# Fitting a minibinder to a TPR repeat-containing protein

The binder covers a patch of helices and a connecting loop on a TPR repeat-containing protein from Oscillatoriales. This surface mixes nonpolar side chains, charged groups and exposed backbone.

Target sequence: MLSSRRSQKKKVASKTDPISHYRHLLQASPNNPDLHQELGQLLHSQGQTQLAIAHYQKAIDLQPGPVHLWFYRNLGEAMVTDEHSRRP

Starting minibinder, 90 residues: NAKKKEIEKQAEKAKEAIKKGKPEEYVIQPPGKKKPGSQIILTVVEGGKVAEKLEKYLKKKRPNVIVVDANDEKEVDKAVEKAVKKALAQ

Predicted structure:
């Protein structure tokens, strides 16, 4: 049962959070571009933009041929966000 | 010659489509080339800053990918001309 809406509890790091879940999946399938893409999206949504960029770049690099537009769009948006968040 | 005319025909279709359509990926295939990496790919995005960041990232990693901001008509023309030059150099 997923219950992420129980925000009144204290923040508890757990193995069931979405980022940890995708990192576990990547241990079994480290070269899956879709997993890297999805993990990047989660990291970006949580403000971990530099980590998101690394995973987006990995997702693109794992595909030797043409890459769908959304891979580029997601990377480009994260790079723009990172530039703004790096300012003190 | 026939190679140049074919490349220019593909480029003109891409330019018309980019100026009228939504952000997409457009391919220019040099005639007689079938190896990976011979295609010139116009990757169309919305946003000049997004396009700029992607261009810097892709310059060395995917040199046949040209990123263009659909909202800047002059940049579309420049990107298509660049694609023609790259395709002719193949």
């Amino acid at each position: 049962m997923l219950s992420s809406r129980r925000s009144q509890k204290k923040k508890v790091a757990s193995k069931t959070d979405p980022i940890s879940h995708y990192r576990h999946l990547l241990q079994a399938s480290p070269n899956n571009p879709d997993l890297h893409q999805e993990l990047g999206q989660l990291l970006h949504s949580q403000g971990q933009t530099q980590l998101a960029i690394a995973h987006y770049q990995k997702a693109i690099d794992l595909q030797p041929g043409p890459v769908h537009l959304w891979f580029y769009r997601n990377l480009g948006e994260a790079m723009v966000t990172d530039e703004h968040s790096r300012r003190p | 010659n026939a190679k140049k005319k074919e490349i220019e025909k593909q480029a003109e279709k891409a330019k018309e489509a980019i100026k009228k359509g939504k952000p997409e990926e457009y391919v220019i295939q040099p005639p007689g080339k079938k190896k990976p990496g011979s295609q010139i790919i116009l990757t169309v995005v919305e946003g000049g800053k997004v396009a700029e960041k992607l261009e810097k990232y892709l310059k060395k990693k995917r040199p046949n990918v040209i990123v263009v901001d659909a909202n800047d008509e002059k940049e579309v023309d420049k990107a298509v001309e660049k694609a023609v030059k790259k395709a002719l150099a193949q």

At the start, the binder's second helix lies across target Y72, L75, G76 and M79, with salt bridges to target D61 and E83 at either end. The binder's second strand touches target P66 and Y72, while binder R62 reaches the target's loop.

All structures and outcomes here are computed, and none has been checked by experiment. Each variant is made from the working design, meaning the best so far, and compared with it. Mutations always refer to the binder.

## P23R+K61V+R62D

Q: What happens when P23R+K61V+R62D redistributes the binder's charges?

A: The variant is far inferior by the score and is dropped. Beforehand, binder K61 forms a salt bridge with target D61, binder R62 hydrogen-bonds to the backbone of target I60, Q63 and G65, and binder P23 only grazes target L69. The variant cannot be placed reliably on the target, plausibly because it gives up those polar links.

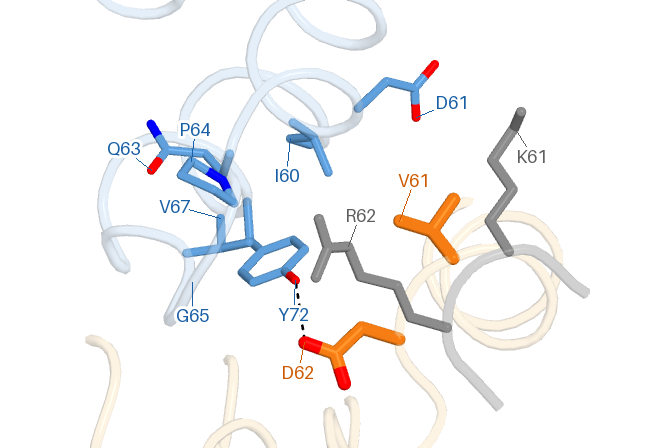
R62D and K61V beside target I60, D61, Q63 and G65, with old side chains gray, new ones orange and target residues blue. These views use one predicted model apiece and draw its polar contacts as dashes; the description keeps to bonds found in a majority of the models.

## L54A+Y57A+K61A

Q: How does the binder's second helix respond to L54A+Y57A+K61A?

A: This trimming is expected to hurt, so the starting design stays. Alanine removes side chains that rest on target Y72, L75 and G76 (binder L54), cover target Q57, L75 and M79 (binder Y57), and bond to target D61 (binder Y57 and K61). No dependable complex emerges, and the three losses cannot be weighed separately.

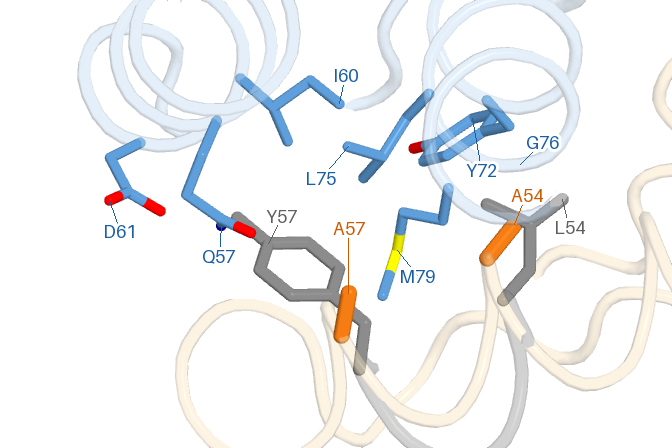
Y57A and L54A opposite target Q57, D61, Y72, L75 and M79.

## P23L+E25N+L54V

Q: What comes of P23L+E25N+L54V, two loop mutations and one in the helix?

A: The variant is superior by the score and becomes the working design. Where binder E25 merely brushes target V67, N25 hydrogen-bonds to its backbone and rests against target L69. Binder V54 keeps target Y72 but releases L75 and G76, and binder Y57 now reaches target I60. Binder position 23 remains peripheral. Both the new hydrogen bond and the smaller helix residue may contribute.

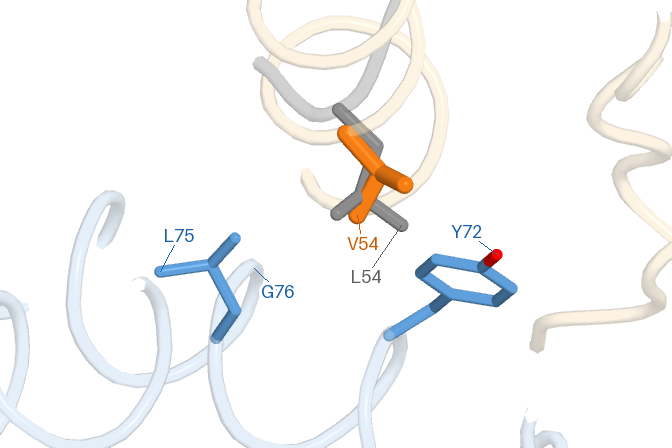
L54V next to target Y72, L75 and G76.

## T43Q+R62F

Q: How does the design fare with T43Q+R62F?

A: The pair is predicted to be very harmful and is discarded. Binder T43, on the second strand, sits against target Y72. Binder R62 lies along target I60 and Y72 while making its backbone hydrogen bonds. A phenylalanine ring could offer packing but cannot donate those bonds, which may be why the variant finds no convincing placement.

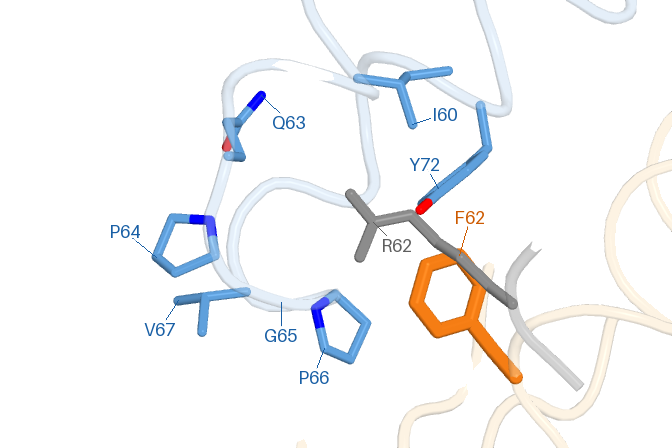
R62F among target I60, Q63, G65 and Y72.

## R62D

Q: What does the charge reversal R62D do alone?

A: It is expected to hurt badly, and arginine stays. The binder's position on the target becomes uncertain. Arginine's long side chain can donate hydrogen bonds to the backbone carbonyls of target I60, Q63 and G65, whereas aspartate is short and negative. Losing that anchor probably explains the result.

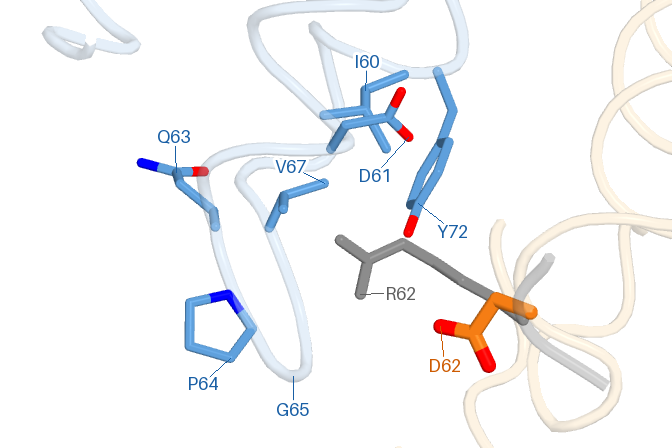
R62D near target I60, D61, Q63 and G65.

## E24D+L58M+R62I

Q: Where does E24D+L58M+R62I leave the design?

A: By the score it is far inferior, and it is set aside. In the working design, binder E24 hardly meets target L69, and binder L58 leans on target Y72. Their replacements are chemically mild, while isoleucine at binder position 62 cannot reproduce arginine's hydrogen bonds. That mutation is the likeliest cause, though there is no trustworthy model of the new contacts.

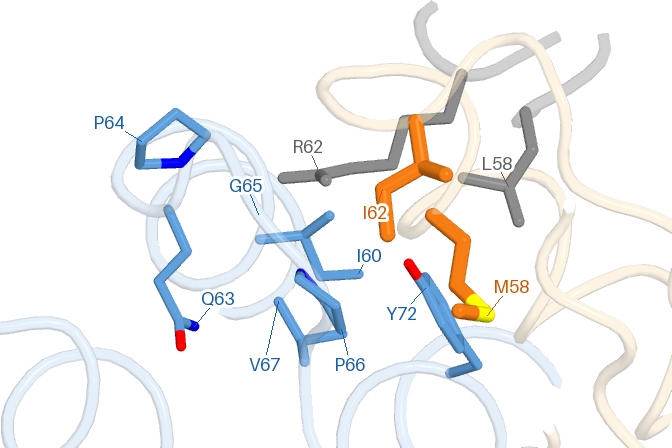
R62I and L58M by target I60, Q63, G65 and Y72, with the variant laid onto the earlier design's pose.

## T43W

Q: What follows when T43W puts a large ring on the binder's second strand?

A: The mutation is predicted to be harmful and is not kept. Threonine touches target Y72, and tryptophan adds target L69 and R73. Elsewhere, binder Y57 gains target Y72 and binder V65 gains target L69. However, binder I41 leaves target P66, and binder R62 trades its backbone bonds to target I60 and Q63 for bonding to V67. The ring seems to buy extra packing by shifting the binder off more useful contacts.

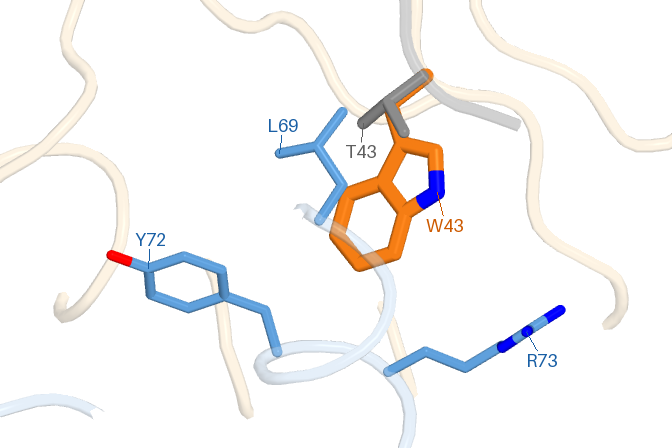
T43W against target L69, Y72 and R73, with the old binder laid onto the new pose.

## Y57K+R62D

Q: What is the effect of Y57K+R62D?

A: These mutations are expected to hurt greatly, and neither is retained. Binder Y57 normally spreads over target Q57, I60, L75 and M79 and hydrogen-bonds to target D61. Lysine might in principle pair with that aspartate, but the ring is gone, as is binder R62's hold on the target backbone. No credible bound arrangement results.

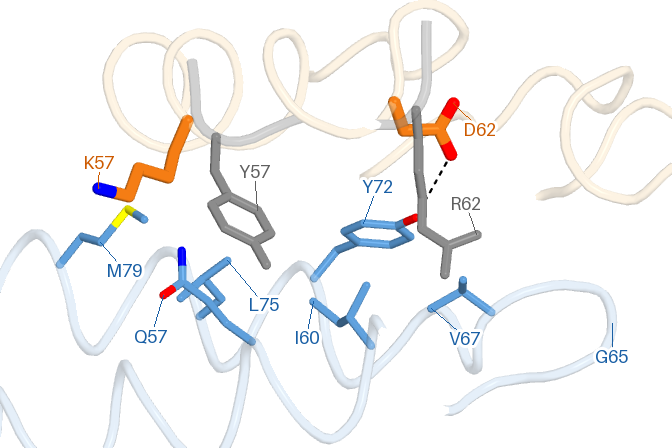
Y57K and R62D with target Q57, I60, G65, L75 and M79.

## K53L

Q: How does K53L, a swap of charge for a nonpolar side chain, turn out?

A: It is predicted to be helpful and joins the working design. Binder K53, in the second helix, lies against target M79 and forms a salt bridge with target E83. Leucine forfeits the bridge but touches both residues and adds target V80. Covering this nonpolar patch apparently outweighs the charge pair, even though binder N25 stops packing against target L69 and binder Y57 leaves target I60.

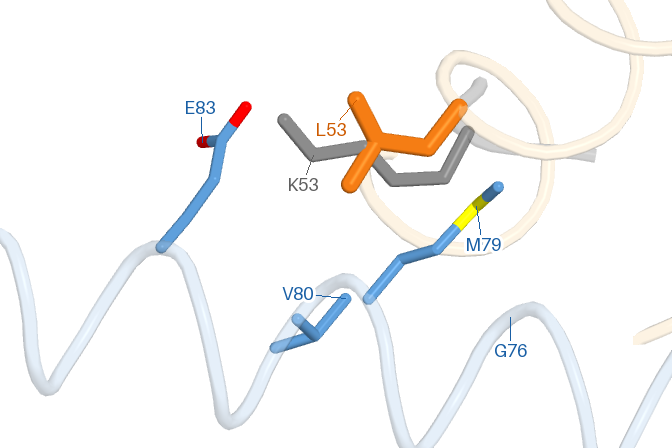
K53L facing target M79, V80 and E83.

## K49H+L53I+R62N

Q: What does K49H+L53I+R62N bring?

A: The result is much inferior by the score, so the working design stands. Binder K49 had touched target V80 and paired with E83, beside binder L53 on target M79, V80 and E83. Histidine is mostly uncharged, isoleucine changes the packing shape, and asparagine is probably too short to bridge the target backbone as binder R62 does. Any of these may matter, since the variant's placement is unresolved.

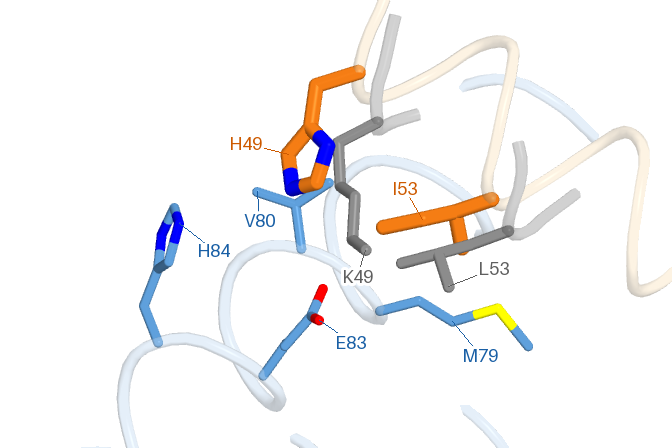
L53I and K49H near target M79, V80, E83 and H84.

## N1S+V50A

Q: What changes with N1S+V50A?

A: The pair is expected to help, and both mutations carry forward. Binder position 1 has no lasting contact with the target in either form. At binder position 50, valine and alanine both sit on target G76. Glycine has no side chain, so a small partner may let the helices settle closer. In keeping with that, binder E46 gains a salt bridge to target R73, binder V45 meets target Y72, and binder N25 regains target L69.

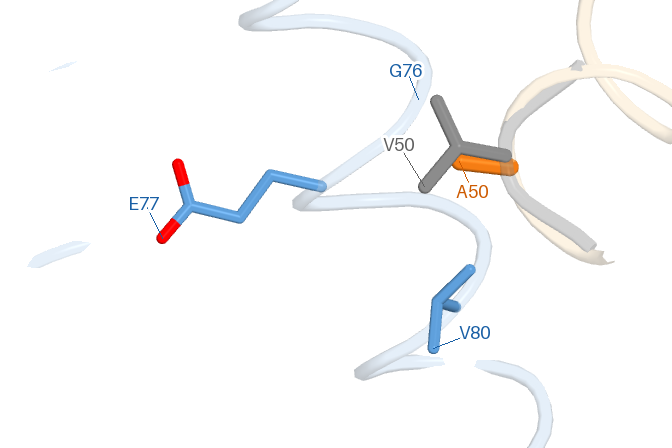
V50A across from target G76, E77 and V80.

## R62P

Q: How does the binder's loop take R62P?

A: Proline is predicted to be highly harmful and is rejected. It has no hydrogen-bond donor for the backbone of target I60, Q63 and G65, and it also constrains the binder's loop. Either feature could account for the lack of a reliable complex.

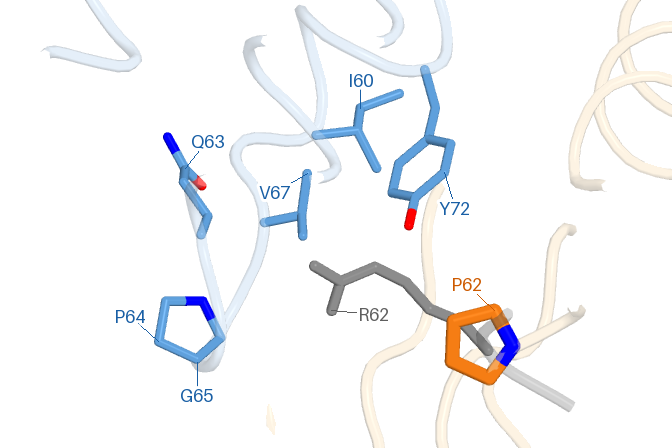
R62P beside target I60, Q63, P64 and G65.

## R62D

Q: What does R62D do now that the binder carries A50 and L53?

A: It is again far inferior by the score and is left out. Without arginine's backbone bonds and its contact with target I60, the binder has no well-defined seat. The gains along the helix do not appear to compensate.

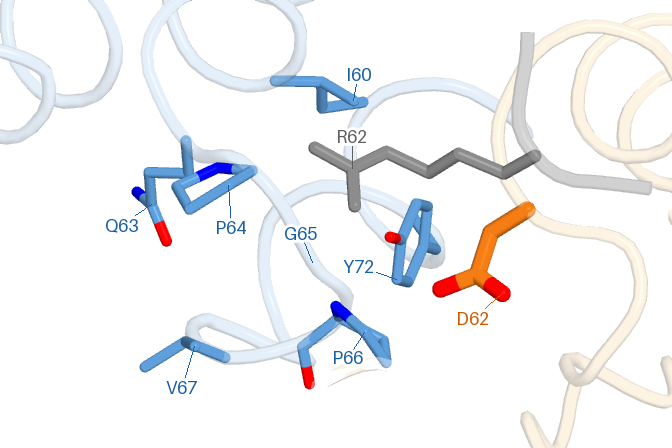
R62D alongside target I60, Q63, G65 and P66.

## L23Y+A50L+V54L

Q: What results from the larger side chains of L23Y+A50L+V54L?

A: Together they are expected to hurt severely, and none is adopted. Binder Y23 only skims target L69. Binder L50 extends from target G76 to E77 and V80, and binder L54 adds target G76 to Y72 and L75. Meanwhile, binder V45 loses target Y72, and binder E46 loses its salt bridge to target R73. Bulk around the glycine may prop the neighboring strand and loop away.

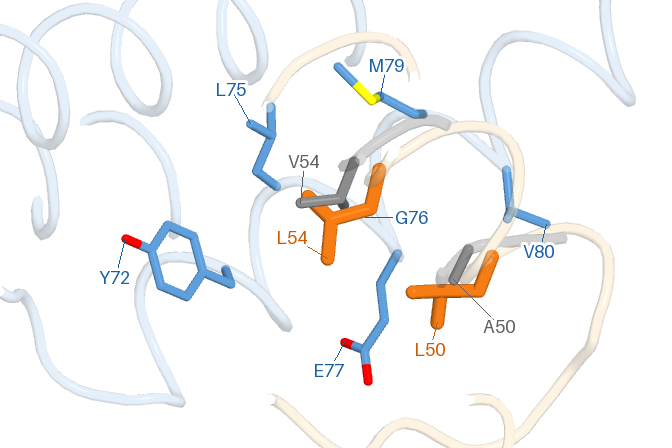
V54L and A50L over target Y72, L75, G76, E77 and V80.

## V45Q

Q: What happens when V45Q makes a strand position polar?

A: This variant is superior by the score and takes over as the working design. Binder V45 offers only packing against target Y72 and R73. Glutamine stays against R73 and hydrogen-bonds to the backbone of Y72, the likely source of the gain. Binder K49 also settles against target E83, while binder V54 parts from target Y72.

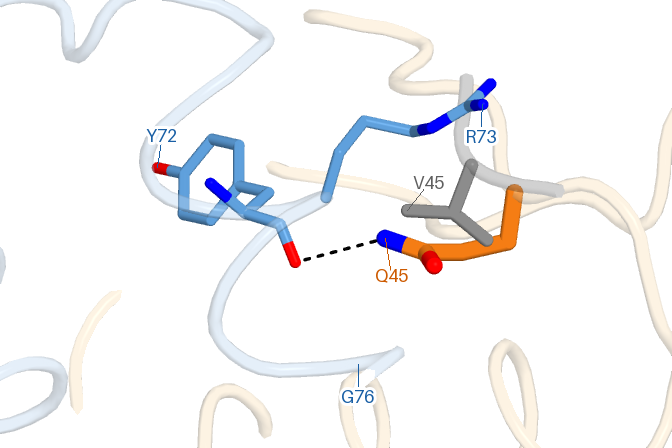
V45Q next to target Y72, R73 and G76.

## Y57F

Q: What is the outcome of Y57F, which removes a hydroxyl group?

A: The mutation is predicted to be very harmful, so tyrosine remains. Phenylalanine still covers target Q57, L75 and M79 and adds I60, but the hydrogen bond to target D61 disappears. Elsewhere, binder I41 gains target P66 and binder K49 loses its packing against target E83. Since the ring's contacts survive, the hydroxyl's bond is probably what matters.

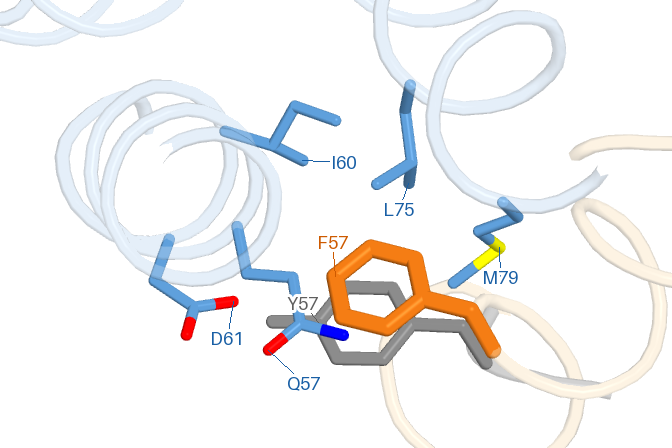
Y57F amid target Q57, I60, D61, L75 and M79.

## A50L

Q: How does A50L fare by itself?

A: It is expected to hurt a great deal, and alanine is retained. Binder A50 fits directly against target G76, whereas the leucine variant cannot be positioned with any certainty. This suggests there is little spare room over the glycine.

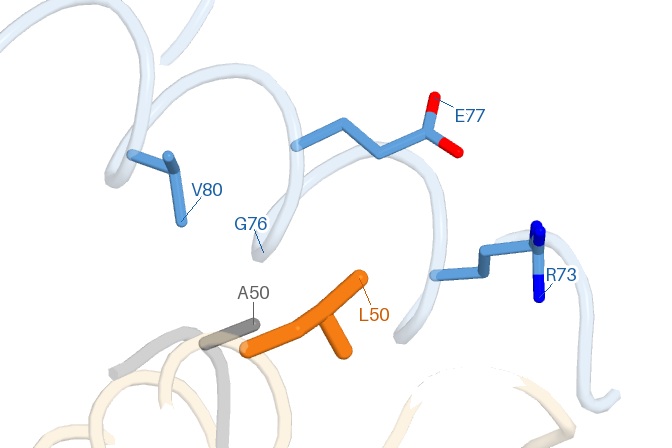
A50L opposite target R73, G76, E77 and V80.

## V54L

Q: What does V54L, a return to the starting residue, do on its own?

A: By the score it is far inferior, and valine stays. Binder V54 touches target L75, and leucine adds target Y72. Binder L42 gains target L69 and Y72, but binder N25 and T43 lose their respective packing against those residues. Binder Q45 also loses its backbone hydrogen bond, and binder E46 approaches the like-charged target E77. One extra carbon seems enough to disturb the surrounding interface.

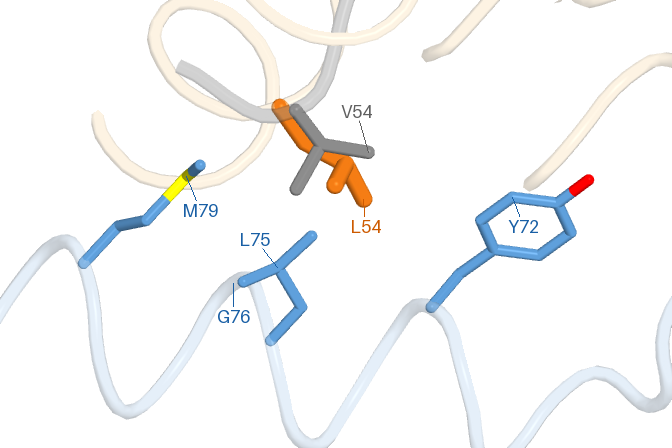
V54L by target Y72, L75, G76 and M79.

## The resulting design

The best design carries N1S+P23L+E25N+V45Q+V50A+K53L+L54V. It is far superior to the start by the score, and its interface is predicted with confidence.

Final sequence: SAKKKEIEKQAEKAKEAIKKGKLENYVIQPPGKKKPGSQIILTVQEGGKAAELVEKYLKKKRPNVIVVDANDEKEVDKAVEKAVKKALAQ

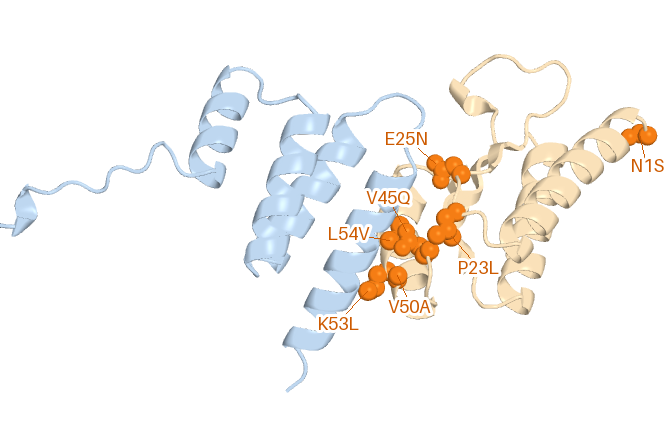
The whole final complex, with the target pale blue, the binder pale orange and side chains that differ from the start as orange spheres.

## What this target wants from a binder

The predictions favor two polar anchors. One is binder R62, bonded to the backbone of target I60, Q63 and G65, and every variant that replaces it fares far worse. The other is binder Y57, with its ring on target L75 and M79 and its hydroxyl on target D61.

Along the binder's helix, they favor alanine at 50 over target G76, compact valine at 54 beside target L75, and leucine at 53 on target M79 and V80. Nearby, they favor amide side chains that reach target backbone: binder Q45 to target Y72 and, less certainly because it arrives with other mutations, binder N25 to target V67.

Binder T43, L58 and V65 surround target Y72, while binder E46, K49 and K61 pair with target R73, E83 and D61, respectively. No variant isolates the value of these salt bridges.

The predictions disfavor replacing either anchor, even with a residue as similar as phenylalanine is to tyrosine. They also disfavor leucine at binder position 50 or 54 and tryptophan at 43. On this surface, added bulk appears to be a poor trade when it displaces hydrogen bonds or salt bridges.